# Nanobody design against a bacterial DUF2795 domain-containing protein

Target sequence, possibly a single domain of the protein: MHGGKTTEKTPAGAEVASVLHPAGAPADTVGIQRLLGAIEYPVDRDALVMKALSGGAARGLVDVLRRLPDRWYTSPADVNRAIGDIE

Starting nanobody (VHH): QVQLVESGGGSVQAGGSLRLSCAASGVTSILDYMGWFRQAPGKQREFVAAIRLDSGSIYYADSVKGRFTITRDNAKNTMYLQMDSLKPEDTAVYYCNAGRLYSSSGNTNYWGQGTQVTVSS

Backbone model:
């Protein structure tokens, strides 16, 4: 295995290969934007987490949402901004 | 279906007080929260305050914390926003909002028509 490049992801990422990659890969980006776009705003943090769980979101995304400030969110842009602030 | 009707808006001098009311009617047993938003001309609608109906948890935007108080009369399905120490920057249309937070079946948010609050310096 050649280090220093991510072109060859360890294909052994079996069960966790379910698009659970924490690096914010394109699949994560598509998944989060699809989730946020399907939500009827406003919502608070607990509702964001529950909607993600109900929608089958990857565990990494749910963990990120749990770290958001405990406040009300008004739009996908509002949530994206908050996510950016904690990364 | 749920209908929300705001009242209590008006004009006051800075430092004054107003109390907004939001009466909910219809199938109100489905509501998980009630809250207030406001929108000034040329600005985005912003969160003011909310109460979770399941837990009683109350939230305020930082800009109103300590000056505004949200309360609810469950018997009347009515929410109130007591606004004290009003400032010109509180001038906006105030909207009552309520809805479900845990429905997977689609849109269950309700909005009132809004009530104007004007605070003169």
């Amino acid at each position: 295995m050649h280090g220093g490049k991510t072109t060859e992801k360890t294909p052994a990422g079996a069960e966790v290969a379910s698009v659970l990659h924490p690096a914010g890969a394109p699949a994560d980006t598509v998944g989060i934007q699809r989730l946020l776009g399907a939500i009827e705003y406003p919502v608070d943090r607990d509702a964001l987490v529950m909607k993600a769980l109900s929608g089958g979101a990857a565990r990494g995304l749910v963990d990120v949402l749990r770290r958001l400030p405990d406040r009300w969110y008004t739009s996908p842009a509002d949530v994206n901004r908050a996510i950016g602030d904690i990364e | 279906q749920v209908q929300l009707v705001e009242s209590g808006g008006g004009s006051v001098q800075a430092g004054g007080s107003l109390r907004l009311s939001c009466a909910a009617s219809g199938v109100t047993s489905i509501l998980d929260y009630m809250g207030w938003f406001r929108q000034a001309p040329g600005k985005q609608r912003e969160f003011v305050a909310a109460i979770r109906l399941d837990s009683g948890s109350i939230y305020y935007a930082d800009s109103v914390k300590g000056r505004f108080t949200i309360t609810r009369d469950n018997a009347k399905n009515t929410m109130y926003l007591q606004m004290d120490s009003l400032k010109p920057e509180d001038t906006a249309v105030y909207y009552c909002n309520a809805g479900r937070l845990y429905s997977s079946s689609g849109n269950t948010n309700y909005w009132g028509q809004g009530t104007q609050v004007t605070v003169s310096s």

The site combines exposed hydrophobic loop residues, target P42 and W72, with acidic E40, D44 and D70 and a helix bearing A47, M50 and K51. At the start, binder Y33, F47, A50, Y59 and L101 gather around target W72, binder R52 forms a salt bridge with target D44, and CDR3 reaches the helix.

All structures and binding changes here come from a computational model, and none is measured. Numbering is sequential along each chain rather than by an antibody scheme, and mutations are always in the binder.

## Round 1: S57K, G106R, N109I

In the modelled complex, the S57K/G106R/N109I variant binds more favorably than the starting design and becomes the running best. Previously idle positions now form salt bridges: K57 in CDR2 with target D70, and R106 in CDR3 with target E40. Binder I109 gives up the asparagine's hydrogen bond to the target Y41 backbone and only grazes Y41 and P42. Charge pairing is a plausible source of the gain, though no mutation is isolated.

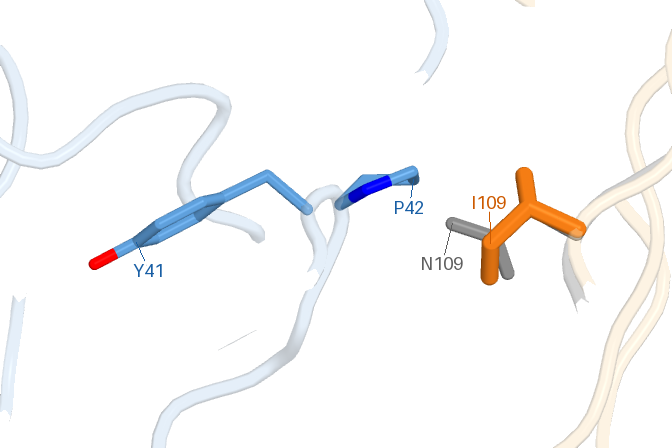
N109I near target Y41 and P42 (blue), old side chain gray and new orange, with the old binder laid onto the new pose. These views use one predicted model apiece and draw its polar contacts as dashes; only those that persist from model to model count as bonds in the text.

## Round 2: Y33A

Y33A is assessed next, and its predicted binding is weaker than that of the running best. This CDR1 position still touches target W72 as alanine. Elsewhere, binder R52 switches from target D44 to D46, and binder L101 loses its backbone hydrogen bond to target K51. The tyrosine ring may help hold the neighboring loops in place.

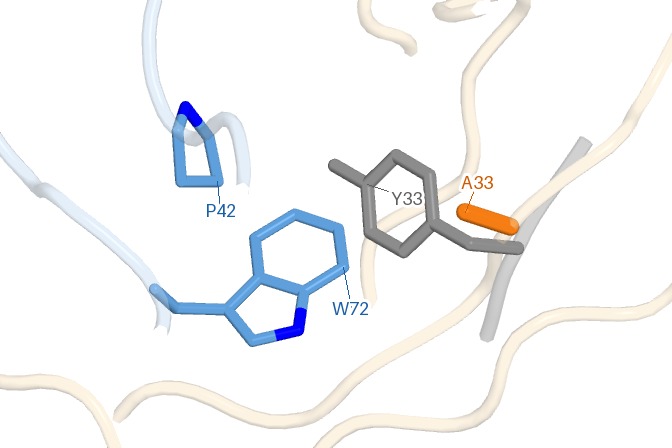
Y33A beside target P42 and W72.

## Round 3: A50I, R52K, R106K

Here A50I, R52K and R106K are examined, and computed binding is essentially unaffected, so the running best stays. In CDR2, I50 keeps contact with target W72, while K52 pairs with target D46 as well as D44. In CDR3, K106 loses the arginine's salt bridge to target E40. Gains and losses may cancel.

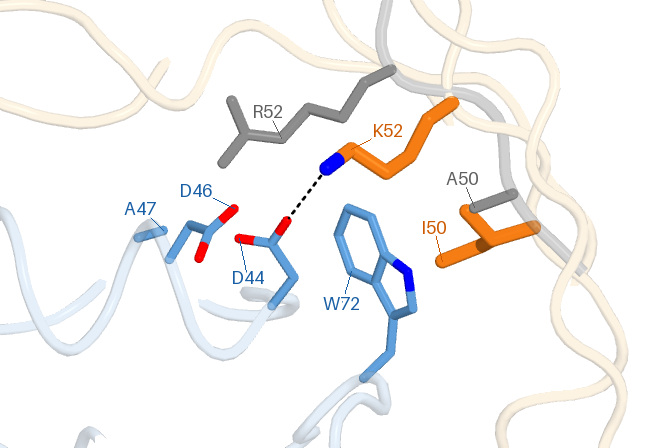
R52K and A50I with target D44, D46, A47 and W72.

## Round 4: N107Y

N107Y is predicted to be a setback. In CDR3, the asparagine uses its backbone to hydrogen-bond to target E40. The tyrosine instead bonds to the backbone of E40 and also lies against target K51. The contacts do not clearly explain the loss, though a bulky ring may fit poorly here.

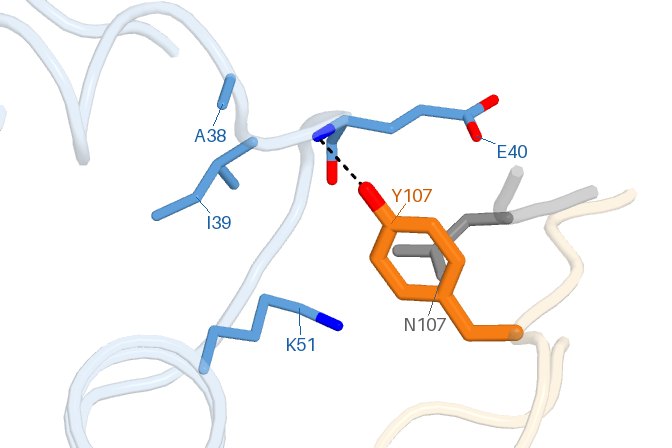
N107Y with target A38, I39, E40 and K51.

## Round 5: Y59T

Following Y59T, modelled binding is enhanced, and the mutation is carried forward. This CDR2 position drops its hydrogen bond to target D44, keeps target W72 and picks up R71. The pose shifts: binder F47 also reaches target R71 and binder K57 pairs with target D46, while CDR3 gives up some contact with the helix. The smaller side chain seems to let the nanobody settle differently.

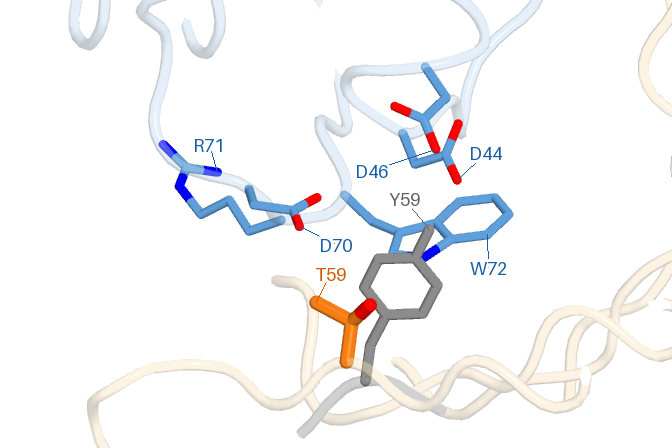
Y59T with target D44, D46, D70, R71 and W72.

## Round 6: N97I, L101F, I109H

With N97I, L101F and I109H introduced, predicted affinity falls below that of the running best. Within CDR3, I97 stays on target P42, F101 adds target V43, and H109 lets go of target P42. Framework W111 loses that proline too. Poorer hydrophobic cover of the proline may be the cost, but the mutations cannot be separated.

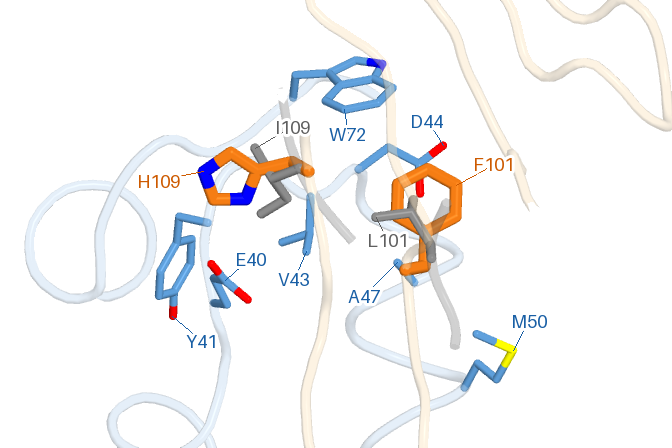
L101F and I109H with target E40, Y41, V43, A47 and W72.

## Round 7: R52H, L101I, S103G

In the modelled complex, the R52H/L101I/S103G variant binds about as favorably as the running best and is not kept. Binder H52 loses the salt bridge to target D44, I101 adds contact with target V43, and G103 trades contact with target M50 for a backbone hydrogen bond to K51. Binder Y102 now hydrogen-bonds to target D44, perhaps compensating for the missing arginine.

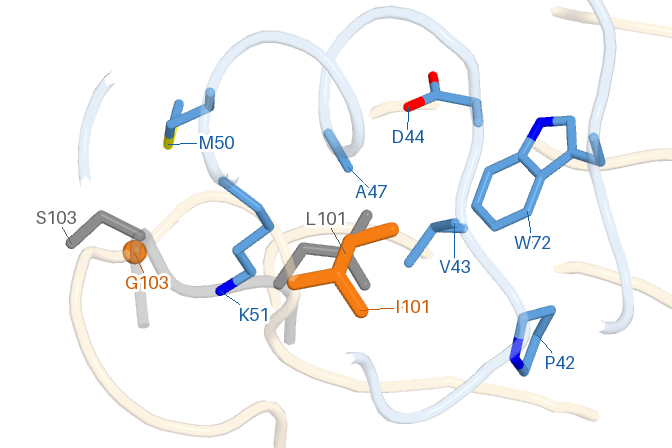
L101I and S103G with target V43, A47, M50, K51 and W72.

## Round 8: N97S, Y102R, S103A, S105H

The variant assessed here carries N97S, Y102R, S103A and S105H, and its predicted binding is stronger than that of the running best, which it replaces. Binder S97 only brushes target P42, and R102 keeps a backbone hydrogen bond to target K51. Binder A103 stays against target M50 and adds a backbone hydrogen bond to S54, while binder H105 leaves target A38 and E40 to bond through its backbone to K51.

Binder S104 also exchanges target K51 for S54, and binder R106 gains a salt bridge with target E40. A better fit of CDR3 along the helix may underlie this joint gain.

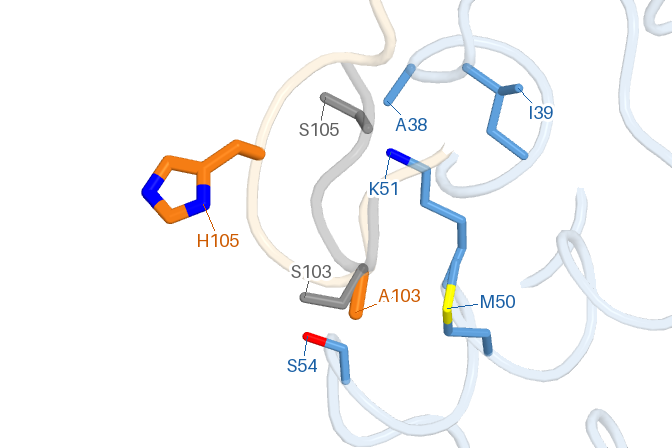
S103A and S105H with target A38, I39, M50, K51 and S54.

## Round 9: A50M, R52V, L101M, N107Y

Here A50M, R52V, L101M and N107Y are examined, and computed binding is greatly diminished. The variant cannot be placed reliably, so its contacts are unknown. In the running best, binder A50, R52 and L101 surround target W72, R52 pairs with target D44, and N107 hydrogen-bonds to target E40 and K51. Disturbing both regions may be too much.

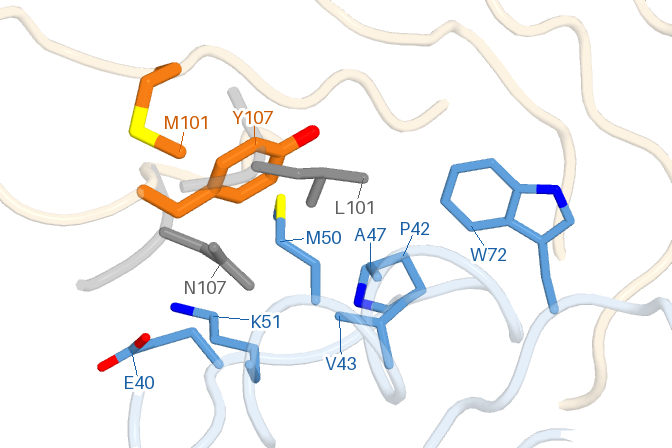
N107Y and L101M laid onto the earlier design's pose, near target E40, K51 and W72.

## Round 10: T59R, R102D, R106H

Together, T59R, R102D and R106H are a predicted step back. In a shifted pose, binder R59 leaves target W72 for a salt bridge with D44, and binder H106 loses target E40. Binder D102 pairs with target R45 but sits close to target D46. That repulsion and the lost contacts may outweigh the new salt bridges.

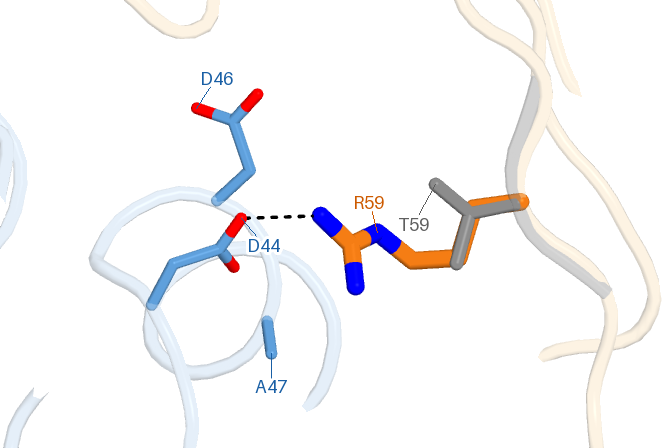
T59R near target D44, D46 and A47, with the old binder laid onto the new pose.

## Round 11: L101E

Following L101E, modelled binding is reduced. The CDR3 leucine rests against target W72, whereas glutamate loses that contact and brings a negative charge near target D44. Hydrogen bonds from binder S104 to target S54 and from binder N107 to the target E40 backbone also disappear. An acid appears ill suited between an aromatic ring and another acid.

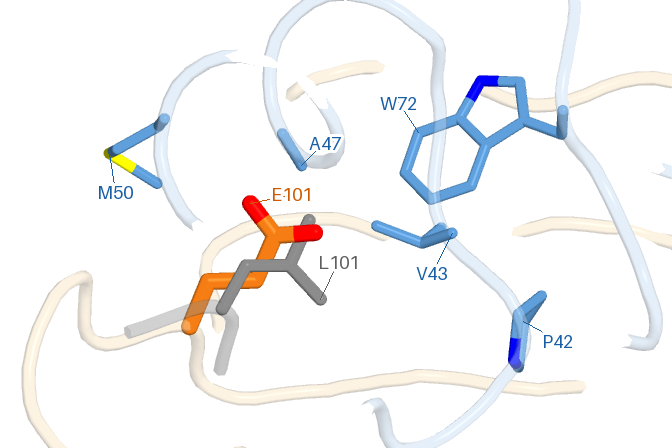
L101E with target P42, V43, A47, M50 and W72.

## Round 12: I109V

With I109V introduced, predicted affinity holds about steady, and the running best keeps isoleucine. Both side chains contact target E40, Y41 and P42 from the end of CDR3. Valine is also hydrophobic and β-branched, so the extra carbon of isoleucine seems dispensable.

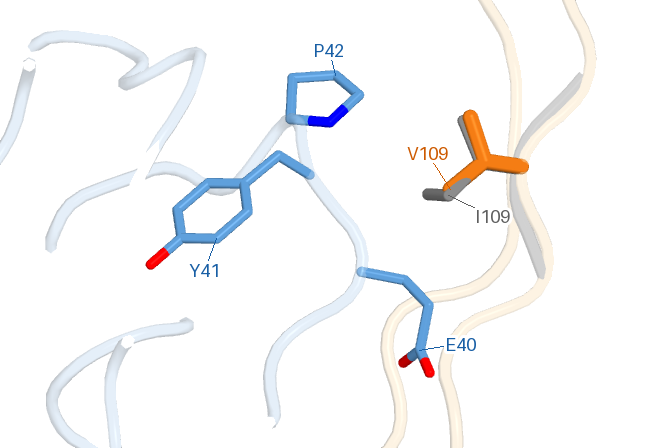
I109V against target E40, Y41 and P42.

## Round 13: R52A, T59V, L101F, N107F

In the model, the R52A/T59V/L101F/N107F variant binds far less favorably than the running best. No trustworthy pose emerges. Binder positions 52, 59 and 101 all border target W72 in the running best. Alanine cannot replace the salt bridge to target D44, and the F107 side chain cannot hydrogen-bond as asparagine does, so lost polar anchors may contribute.

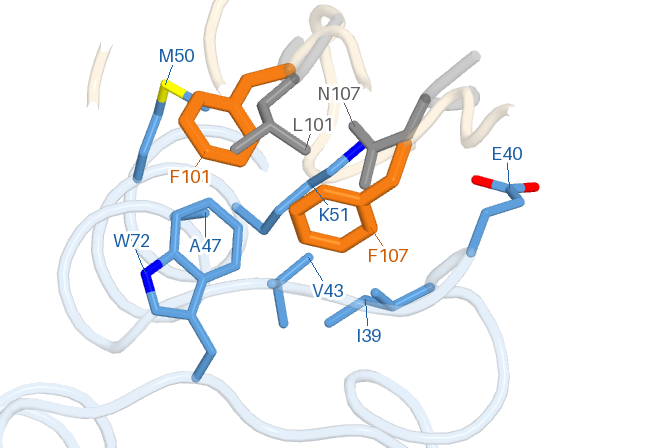
N107F and L101F laid onto the earlier design's pose, near target E40, V43, K51 and W72.

## Round 14: Y33L, S104K, R106F

Y33L, S104K and R106F are assessed together, and predicted binding is much weaker than that of the running best. The new binding geometry is uncertain. The replaced binder residues serve separate patches: Y33 covers target P42 and W72, S104 bonds to target S54, and R106 pairs with target E40. Phenylalanine cannot make that charge pair, and the new lysine might repel target K51.

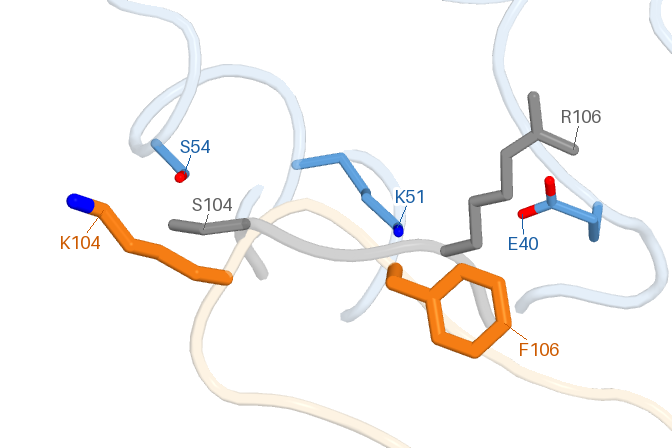
R106F and S104K laid onto the earlier design's pose, near target E40, K51 and S54.

## Round 15: R52K, L101M, I109L

Here R52K, L101M and I109L are examined, and computed binding is diminished. Binder K52 pairs with target D44 and D46 but loses the arginine's contact with target W72. Binder M101 adds target V43 and A47, and binder L109 loses target Y41. Charge and hydrophobicity are largely conserved, which suggests that side-chain shape matters somewhere in this set.

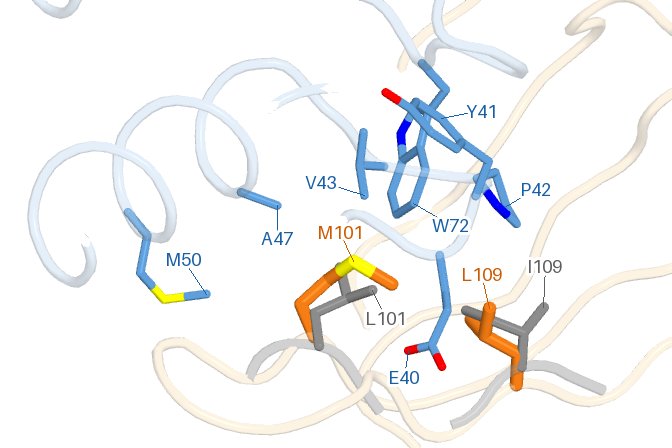
L101M and I109L with target E40, Y41, P42, V43, A47 and W72.

## Round 16: A50V, R52F, L101Q, S104G

The combination of A50V, R52F, L101Q and S104G is predicted to be a large setback. Without a dependable structure, only the old contacts offer clues. The mutations remove the charge facing target D44, alter the packing around target W72, and delete the hydroxyl that bonds to target S54. Any of these could contribute.

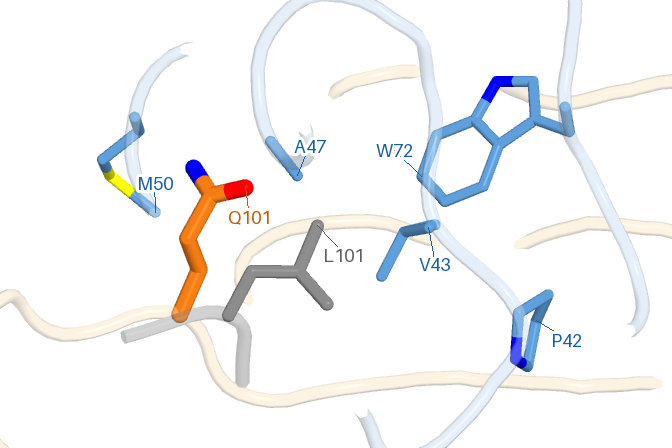
L101Q laid onto the earlier design's pose, near target P42, V43, A47, M50 and W72.

## Round 17: Y33H, L101E, A103L, R106K

Following Y33H, L101E, A103L and R106K, modelled binding is sharply reduced. The pose moves, with binder H33 keeping target W72 but losing P42, and binder E101 hardly reaching the tryptophan. Binder L103 comes away from target M50 and S54, and binder K106 from target E40. L101E is unfavorable alone in round 11, and the other changes probably deepen the loss.

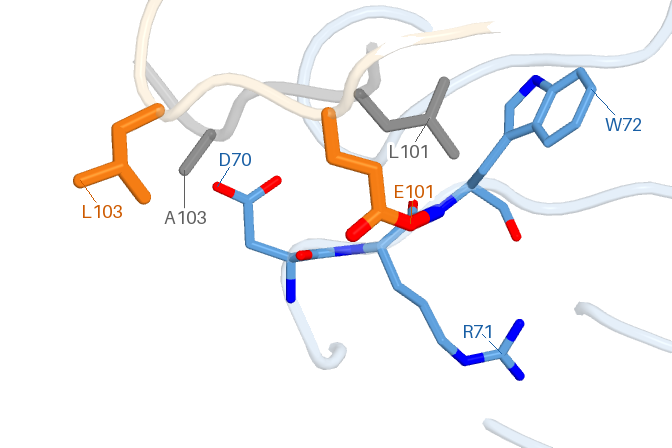
L101E and A103L with target D70, R71 and W72, the old binder laid onto the new pose.

## Round 18: T59S, S97I, N107Y, I109L

With T59S, S97I, N107Y and I109L introduced, predicted affinity falls steeply. The pose is too uncertain to assign contacts. In the running best, binder T59 touches target W72, while binder S97, N107 and I109 line the target's E40–P42 loop. N107Y, unfavorable alone in round 4, may account for part of the drop.

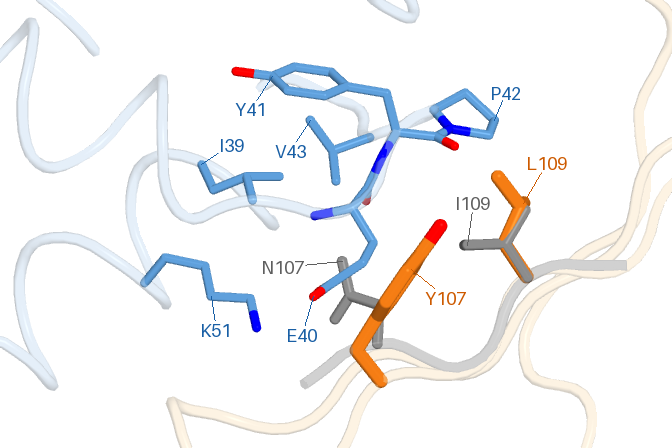
N107Y and I109L laid onto the earlier design's pose, near target E40, Y41, P42 and K51.

## The final design

The overall best is the design from round 8: QVQLVESGGGSVQAGGSLRLSCAASGVTSILDYMGWFRQAPGKQREFVAAIRLDSGKITYADSVKGRFTITRDNAKNTMYLQMDSLKPEDTAVYYCSAGRLRASHRNTIYWGQGTQVTVSS

It carries S57K, Y59T, N97S, Y102R, S103A, S105H, G106R and N109I. It is predicted to bind far better than the start, and its interface is modelled with confidence.

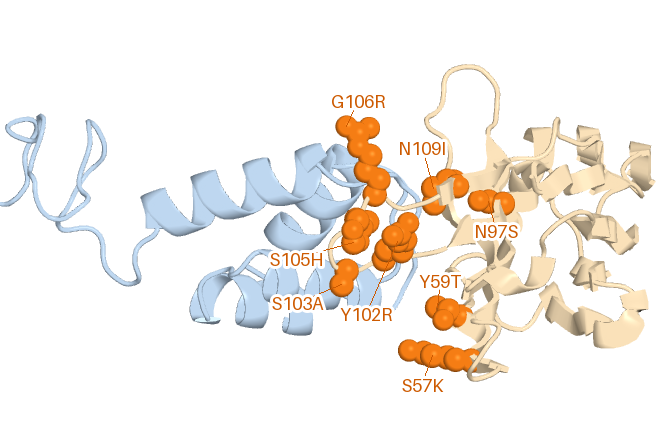
The final complex, target pale blue and binder pale orange, with side chains that differ from the start as orange spheres.

## What this target wants from a binder

The predictions favor hydrophobic cover over target W72 and P42. Binder Y33 and F37 touch both, while binder F47, A50, R52, T59 and L101 surround the tryptophan, and binder I109 and W111 lie on the proline. Single mutations favor tyrosine over alanine at 33 and threonine over tyrosine at 59, and allow isoleucine or valine at 109.

Around this core, they favor positive side chains facing the target's acids: binder R52, K57 and R106 meet target D44, D70 and E40, respectively. Along the helix, the best design uses small residues at binder 103 and 104 and CDR3 backbone hydrogen bonds to target K51 and S54, with binder N107 linking target E40 and K51. Most of these preferences rest on grouped mutations and are less certain.

The predictions disfavor an acid at binder 101 and an aromatic ring at 107. Every variant that puts a nonpolar residue in place of binder R52 or R106 also fares far worse, although always alongside other mutations. New salt bridges or wider packing do not reliably improve predicted binding when existing contacts are lost in exchange.